Client: The target is a DUF192 domain-containing protein from Streptomyces, with this sequence: MPMLTTPETPHPVPLEVARSAQSRRRGLLGRDGIDGALLLSPASAVHTLGMRFPIDVAYLDRTLRVMAVRTMPPGRVGLPRPGARHVLEAEAGAMERWGIRPGVRVGIRDP

The starting antibody Fv, numbered sequentially along each chain, is: VH: QVQLVQSGAEVKKPGASVKVSCKAFGYTFTDYYMHWVRQAPGQGLEWVGWIDLNNGETNYAQKFQGRVTMTRDTSISTAYMELSRLRSDDTAVYYCARQDDIHPGLDIWGQGTMVTVSS VL: DIQMTQSPSSVSASVGDRVTIACRASESIENNLNWYQQRPGKAPQLLIYAATNLQSGVPSRFSGSGSGTDFTLTINSLQPEDFATYYCQQDGPKTSTFGGGTKLEIK

Consultant: All structures and binding effects here are inferred by computation, not measured.

Client: Does replacing light-chain (LC) Pro93 with Gln leave predicted binding better or worse?

Consultant: Far worse. The proline only grazes target Asp61, Arg62 and Thr63, yet with Gln no reliable complex emerges. Its rigid ring may hold the loop in shape.

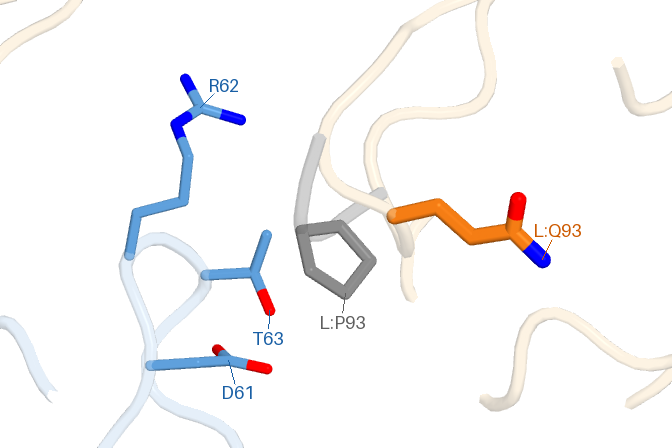
LC Pro93 (gray) to Gln (orange), overlaid on the earlier pose, with target Asp61, Arg62 and Thr63 (blue). Dashes in these pictures mark polar contacts in a single prediction; the text counts only contacts that most of the models share.

Client: Would heavy-chain (HC) His35 to Asn improve our hit?

Consultant: No, a large predicted setback. His35 just brushes target Arg62, which hardly explains why the Asn design finds no convincing placement.

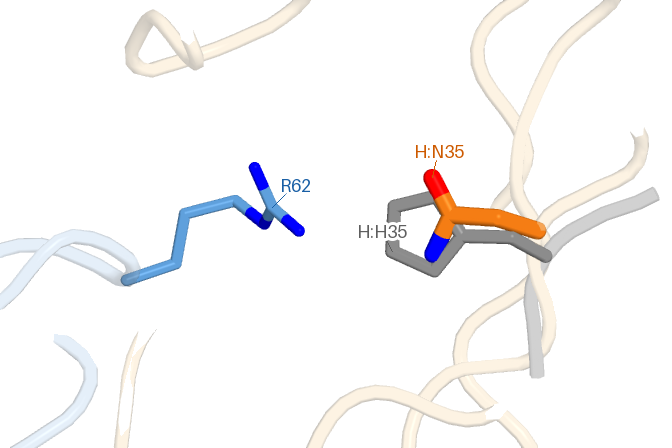
HC His35 to Asn, with target Arg62.

Client: Could HC Tyr33 to Gln give a tighter hold?

Consultant: No, a much looser modelled hold. Tyr33 lies against target Arg62 and hydrogen-bonds to target Arg85. With Gln the complex becomes uncertain, perhaps because arginine rests well on a broad aromatic ring.

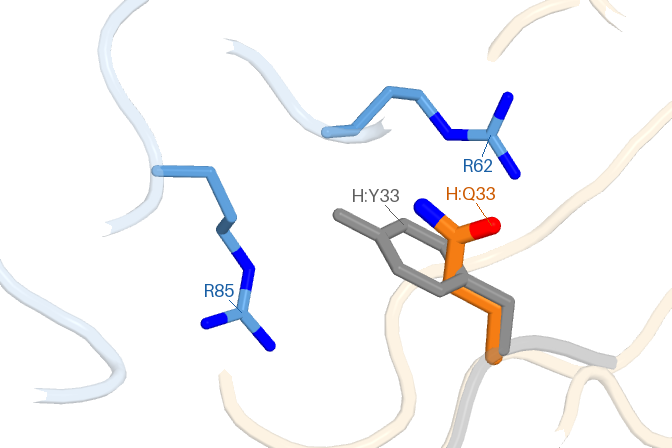
HC Tyr33 to Gln, overlaid on the earlier pose, with target Arg62 and Arg85.

Client: Is HC Tyr33 to Lys with HC Asn54 to Ile beneficial, detrimental or neutral?

Consultant: Strongly detrimental in prediction, with no dependable pose. Lys trades the ring for a positive charge that may repel the arginines, while Ile replaces a residue skimming target Pro42 and Arg85. Their effects can't be separated.

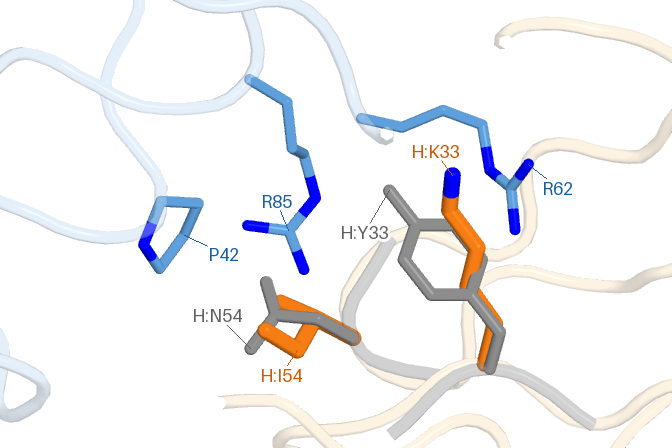
HC Tyr33 to Lys and Asn54 to Ile, overlaid on the earlier pose, with target Pro42, Arg62 and Arg85.

Client: Describe the change in predicted affinity from LC Ala50 to Val.

Consultant: It falls sharply. Ala50 has no consistent target contact, so contacts don't explain why the Val design can't be placed reliably. The starting design remains the running best.

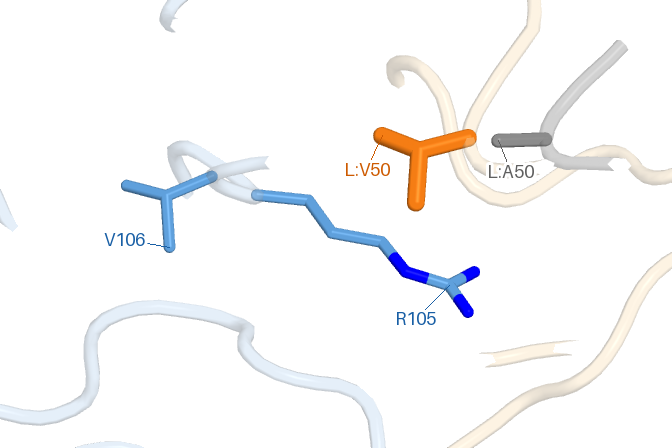
LC Ala50 to Val, with target Arg105 and Val106.

Client: True or false: HC Asn54 to Gln with HC His103 to Arg would cost some binding.

Consultant: False; predicted binding improves, making this the running best. The longer Gln54 rests against target Pro42, which Asn scarcely reaches. His103 packs against target Ile108 and hydrogen-bonds to its backbone and to target Asp110; Arg instead forms a salt bridge with Asp110, though it sits near the like charge of target Arg19. LC Pro93 also settles against target Thr63. Neither replacement can take sole credit.

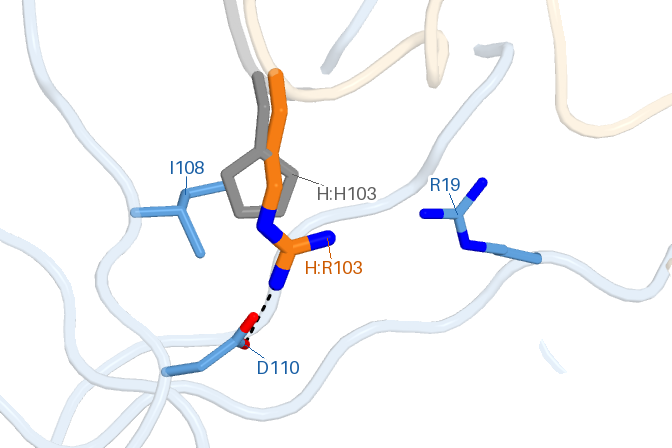
HC His103 to Arg, with target Arg19, Ile108 and Asp110.

Client: Tell me whether HC Gln99 to Glu with HC Asp100 to Gly binds better or worse than that running best.

Consultant: Far worse, as modelled. Gln99 hydrogen-bonds to target Arg62, and Asp100 pairs with target Arg19; the new design has no trustworthy pose. Removing that salt bridge or loosening the loop with glycine could be responsible, but so could the Glu.

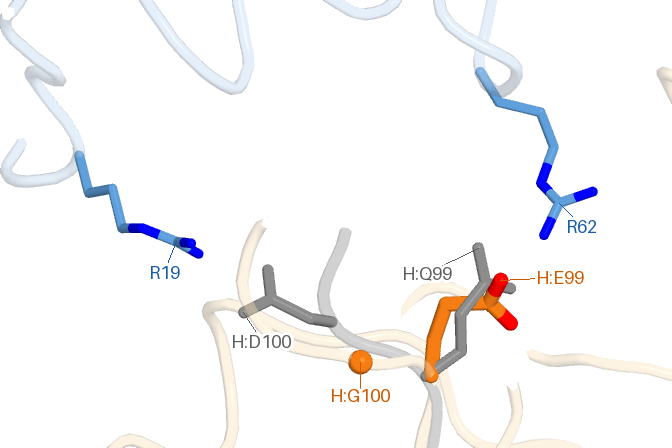
HC Gln99 to Glu and Asp100 to Gly, overlaid on the earlier pose, with target Arg19 and Arg62.

Client: Would swapping the running best for the HC Arg103 to Leu design be an improvement?

Consultant: No, a major computed setback. Leu cannot keep the salt bridge to target Asp110, which may be why no credible complex appears.

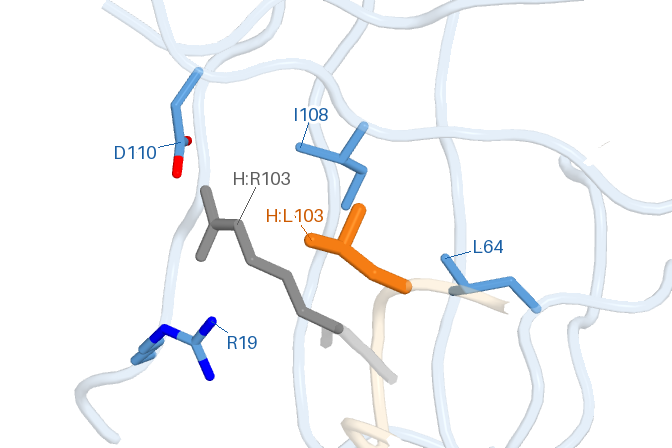
HC Arg103 to Leu, with target Arg19, Leu64, Ile108 and Asp110.

Client: Could LC Asn31 to Asp tighten the hold?

Consultant: Yes, a tighter predicted hold, and it carries forward. Asn hydrogen-bonds to target Arg105; Asp packs against it and forms salt bridges with both it and target Arg65. That Arg65 also gains packing from LC Glu30 and a hydrogen bond from LC Asn32. Adding negative charge without bulk seems to suit this basic patch.

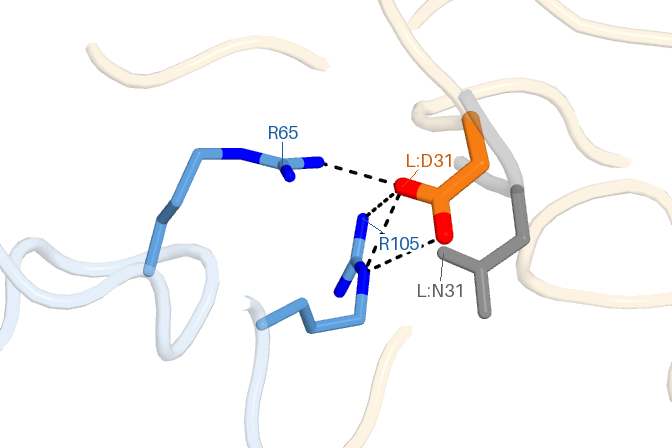
LC Asn31 to Asp, with target Arg65 and Arg105.

Client: Choose one label for HC Asp31 to Glu with LC Asp91 to Tyr: beneficial, detrimental or neutral.

Consultant: Detrimental, by a wide predicted margin. HC Asp31 forms a salt bridge with target Arg19, as LC Asp91 does with target Arg62, and replacing both leaves the pose unresolved. Glu keeps its charge while Tyr loses it and adds bulk, so Tyr is the likelier cause, though that is unproven.

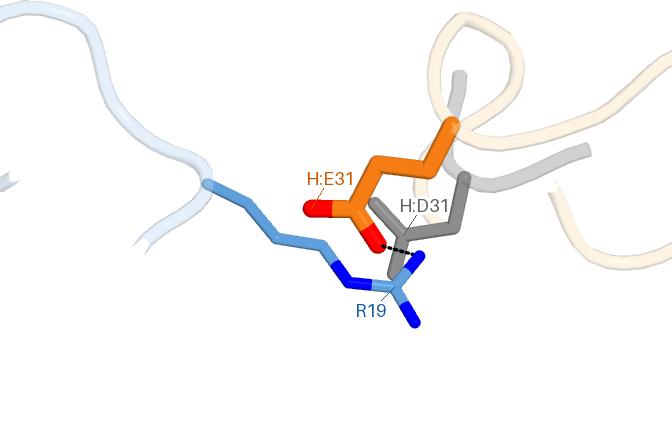
HC Asp31 to Glu, with target Arg19.

Client: How does predicted affinity change with HC Tyr33 to Glu?

Consultant: It falls steeply. Glu still lies against target Arg62 and even adds a salt bridge, but the hydrogen bond to target Arg85 goes. HC Gln99 also loses its bond to target Arg62, and HC Asp101 its links to target Arg19 and Ser41. With Gln faring badly too, tyrosine's shape and hydroxyl may matter more than charge.

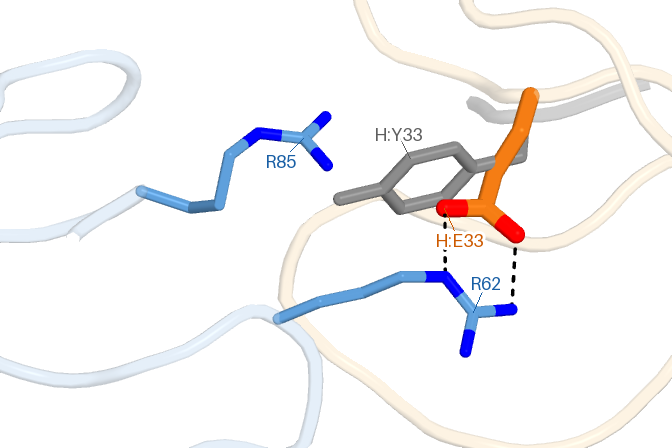
HC Tyr33 to Glu, with target Arg62 and Arg85.

Client: True or false: HC Asp101 to Ser would sacrifice some binding.

Consultant: False; it gains predicted binding and becomes the running best. Asp forms salt bridges with target Arg19 and Arg85, packs against the latter and hydrogen-bonds to target Ser41. Ser trades these for a hydrogen bond to Arg19, keeping the backbone bond to target His86. The contacts don't explain the gain; possibly a small neutral group costs less to strip of water.

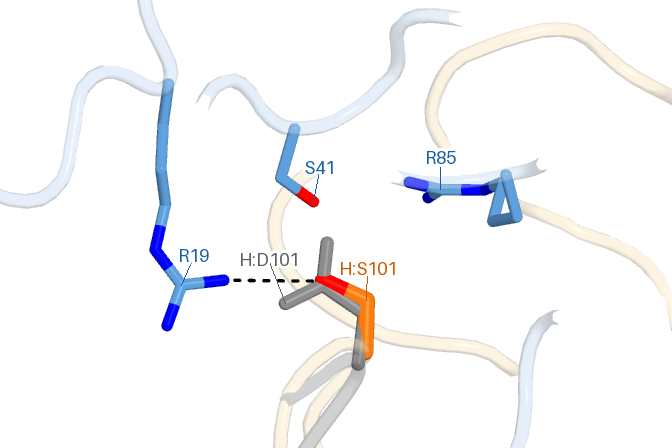
HC Asp101 to Ser, with target Arg19, Ser41 and Arg85.

Client: On this running best, does HC Arg103 to Leu leave binding better or worse?

Consultant: Worse, by prediction. This time Leu nestles against target Ile108, but the salt bridge to target Asp110 is gone. LC Asp31 also loses its bridge to target Arg65, and light-chain packing shifts from Glu30 and Asp31 to Asn32 and Pro93. Hydrophobic contact apparently doesn't repay the lost charge pairs.

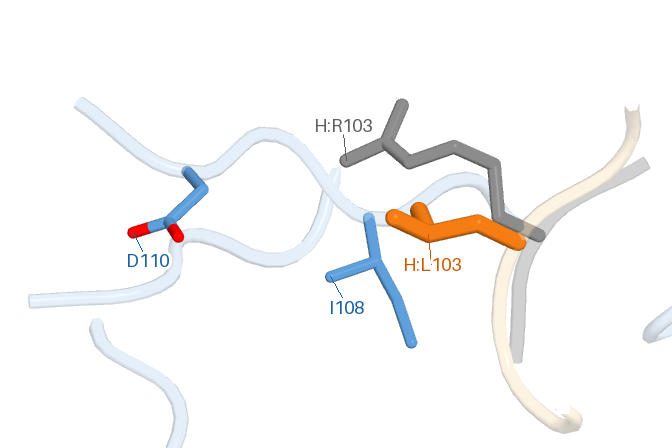
HC Arg103 to Leu, with target Ile108 and Asp110.

Client: Would HC Ser101 to Asp with LC Ser96 to Ala improve our hit?

Consultant: No, a large setback is expected. Asp recovers its former contacts, including the salt bridges to target Arg19 and Arg85, while neither residue at LC position 96 steadily touches the target. The earlier comparison favors Ser101, so Asp probably explains part of the drop; Ala may contribute indirectly.

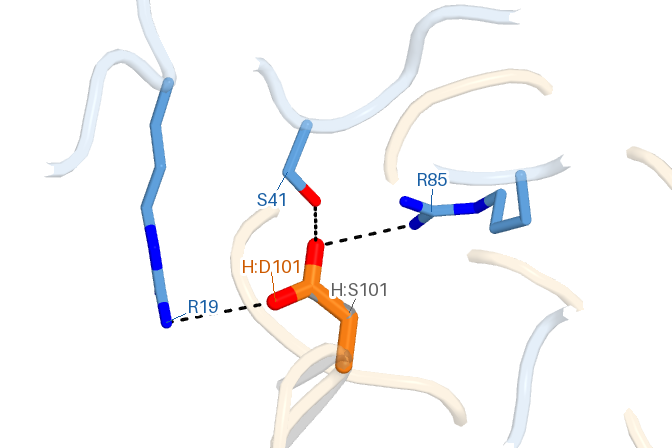
HC Ser101 to Asp, with target Arg19, Ser41 and Arg85.

Client: Could HC Tyr33 to Gly with HC Ile102 to Leu give a tighter hold?

Consultant: No, a far looser computed hold. Gly gives up tyrosine's contacts with target Arg62 and Arg85. Leu keeps isoleucine's packing against target Arg19, Leu39 and Ile108 but misses Val17. HC Ser101 loses its bond to target Arg19, and some LC packing disappears. Earlier designs cast suspicion on removing Tyr33, but Leu may share the blame.

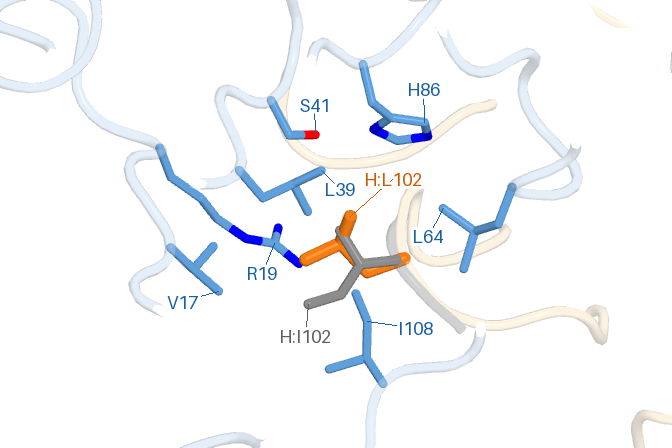
HC Ile102 to Leu, with target residues including Val17, Arg19, Leu39 and Ile108.

Client: Which design is best overall?

Consultant: The one carrying HC Asn54 to Gln, HC Asp101 to Ser, HC His103 to Arg and LC Asn31 to Asp. It is predicted to bind far better than the start, with a confidently modelled interface: VH: QVQLVQSGAEVKKPGASVKVSCKAFGYTFTDYYMHWVRQAPGQGLEWVGWIDLQNGETNYAQKFQGRVTMTRDTSISTAYMELSRLRSDDTAVYYCARQDSIRPGLDIWGQGTMVTVSS VL: DIQMTQSPSSVSASVGDRVTIACRASESIEDNLNWYQQRPGKAPQLLIYAATNLQSGVPSRFSGSGSGTDFTLTINSLQPEDFATYYCQQDGPKTSTFGGGTKLEIK

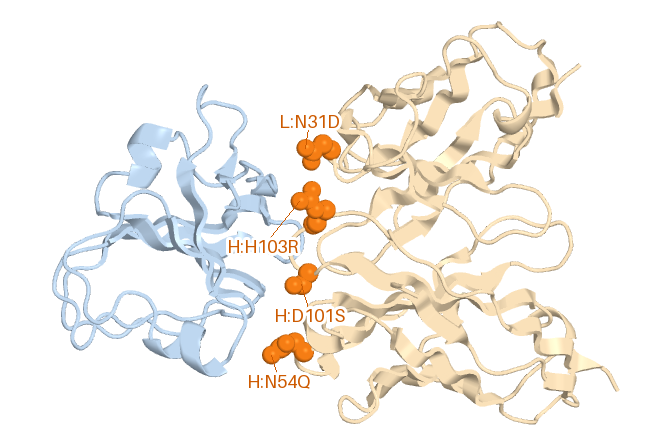
The final complex, with the target pale blue, the binder pale orange and side chains differing from the start as orange spheres.

Client: What does this target want from a binder?

Consultant: The predictions favor well-placed acids facing its arginines: HC Asp31 and Asp100 at target Arg19, HC Asp52 at target Arg85, LC Asp91 at target Arg62, LC Glu30 at target Arg65, and LC Asp31 at target Arg65 and Arg105. The best design also lays aromatic HC Tyr33 and Trp50 against target Arg62, which polar HC Gln99 hydrogen-bonds, and sets hydrophobic HC Ile102 against target Val17, Leu39 and Ile108. HC Gln54 reaches target Pro42. Several of these preferences rest on modelled contacts rather than isolated replacements.

Single replacements favor Asp over Asn at LC position 31, positive Arg over Leu at HC position 103, facing target Asp110, and small, neutral Ser over Asp at HC position 101. The predictions discourage replacing HC Tyr33, adding acid wherever an arginine is near, or assuming that residues with little contact, such as HC His35, LC Ala50 and LC Pro93, are free to change.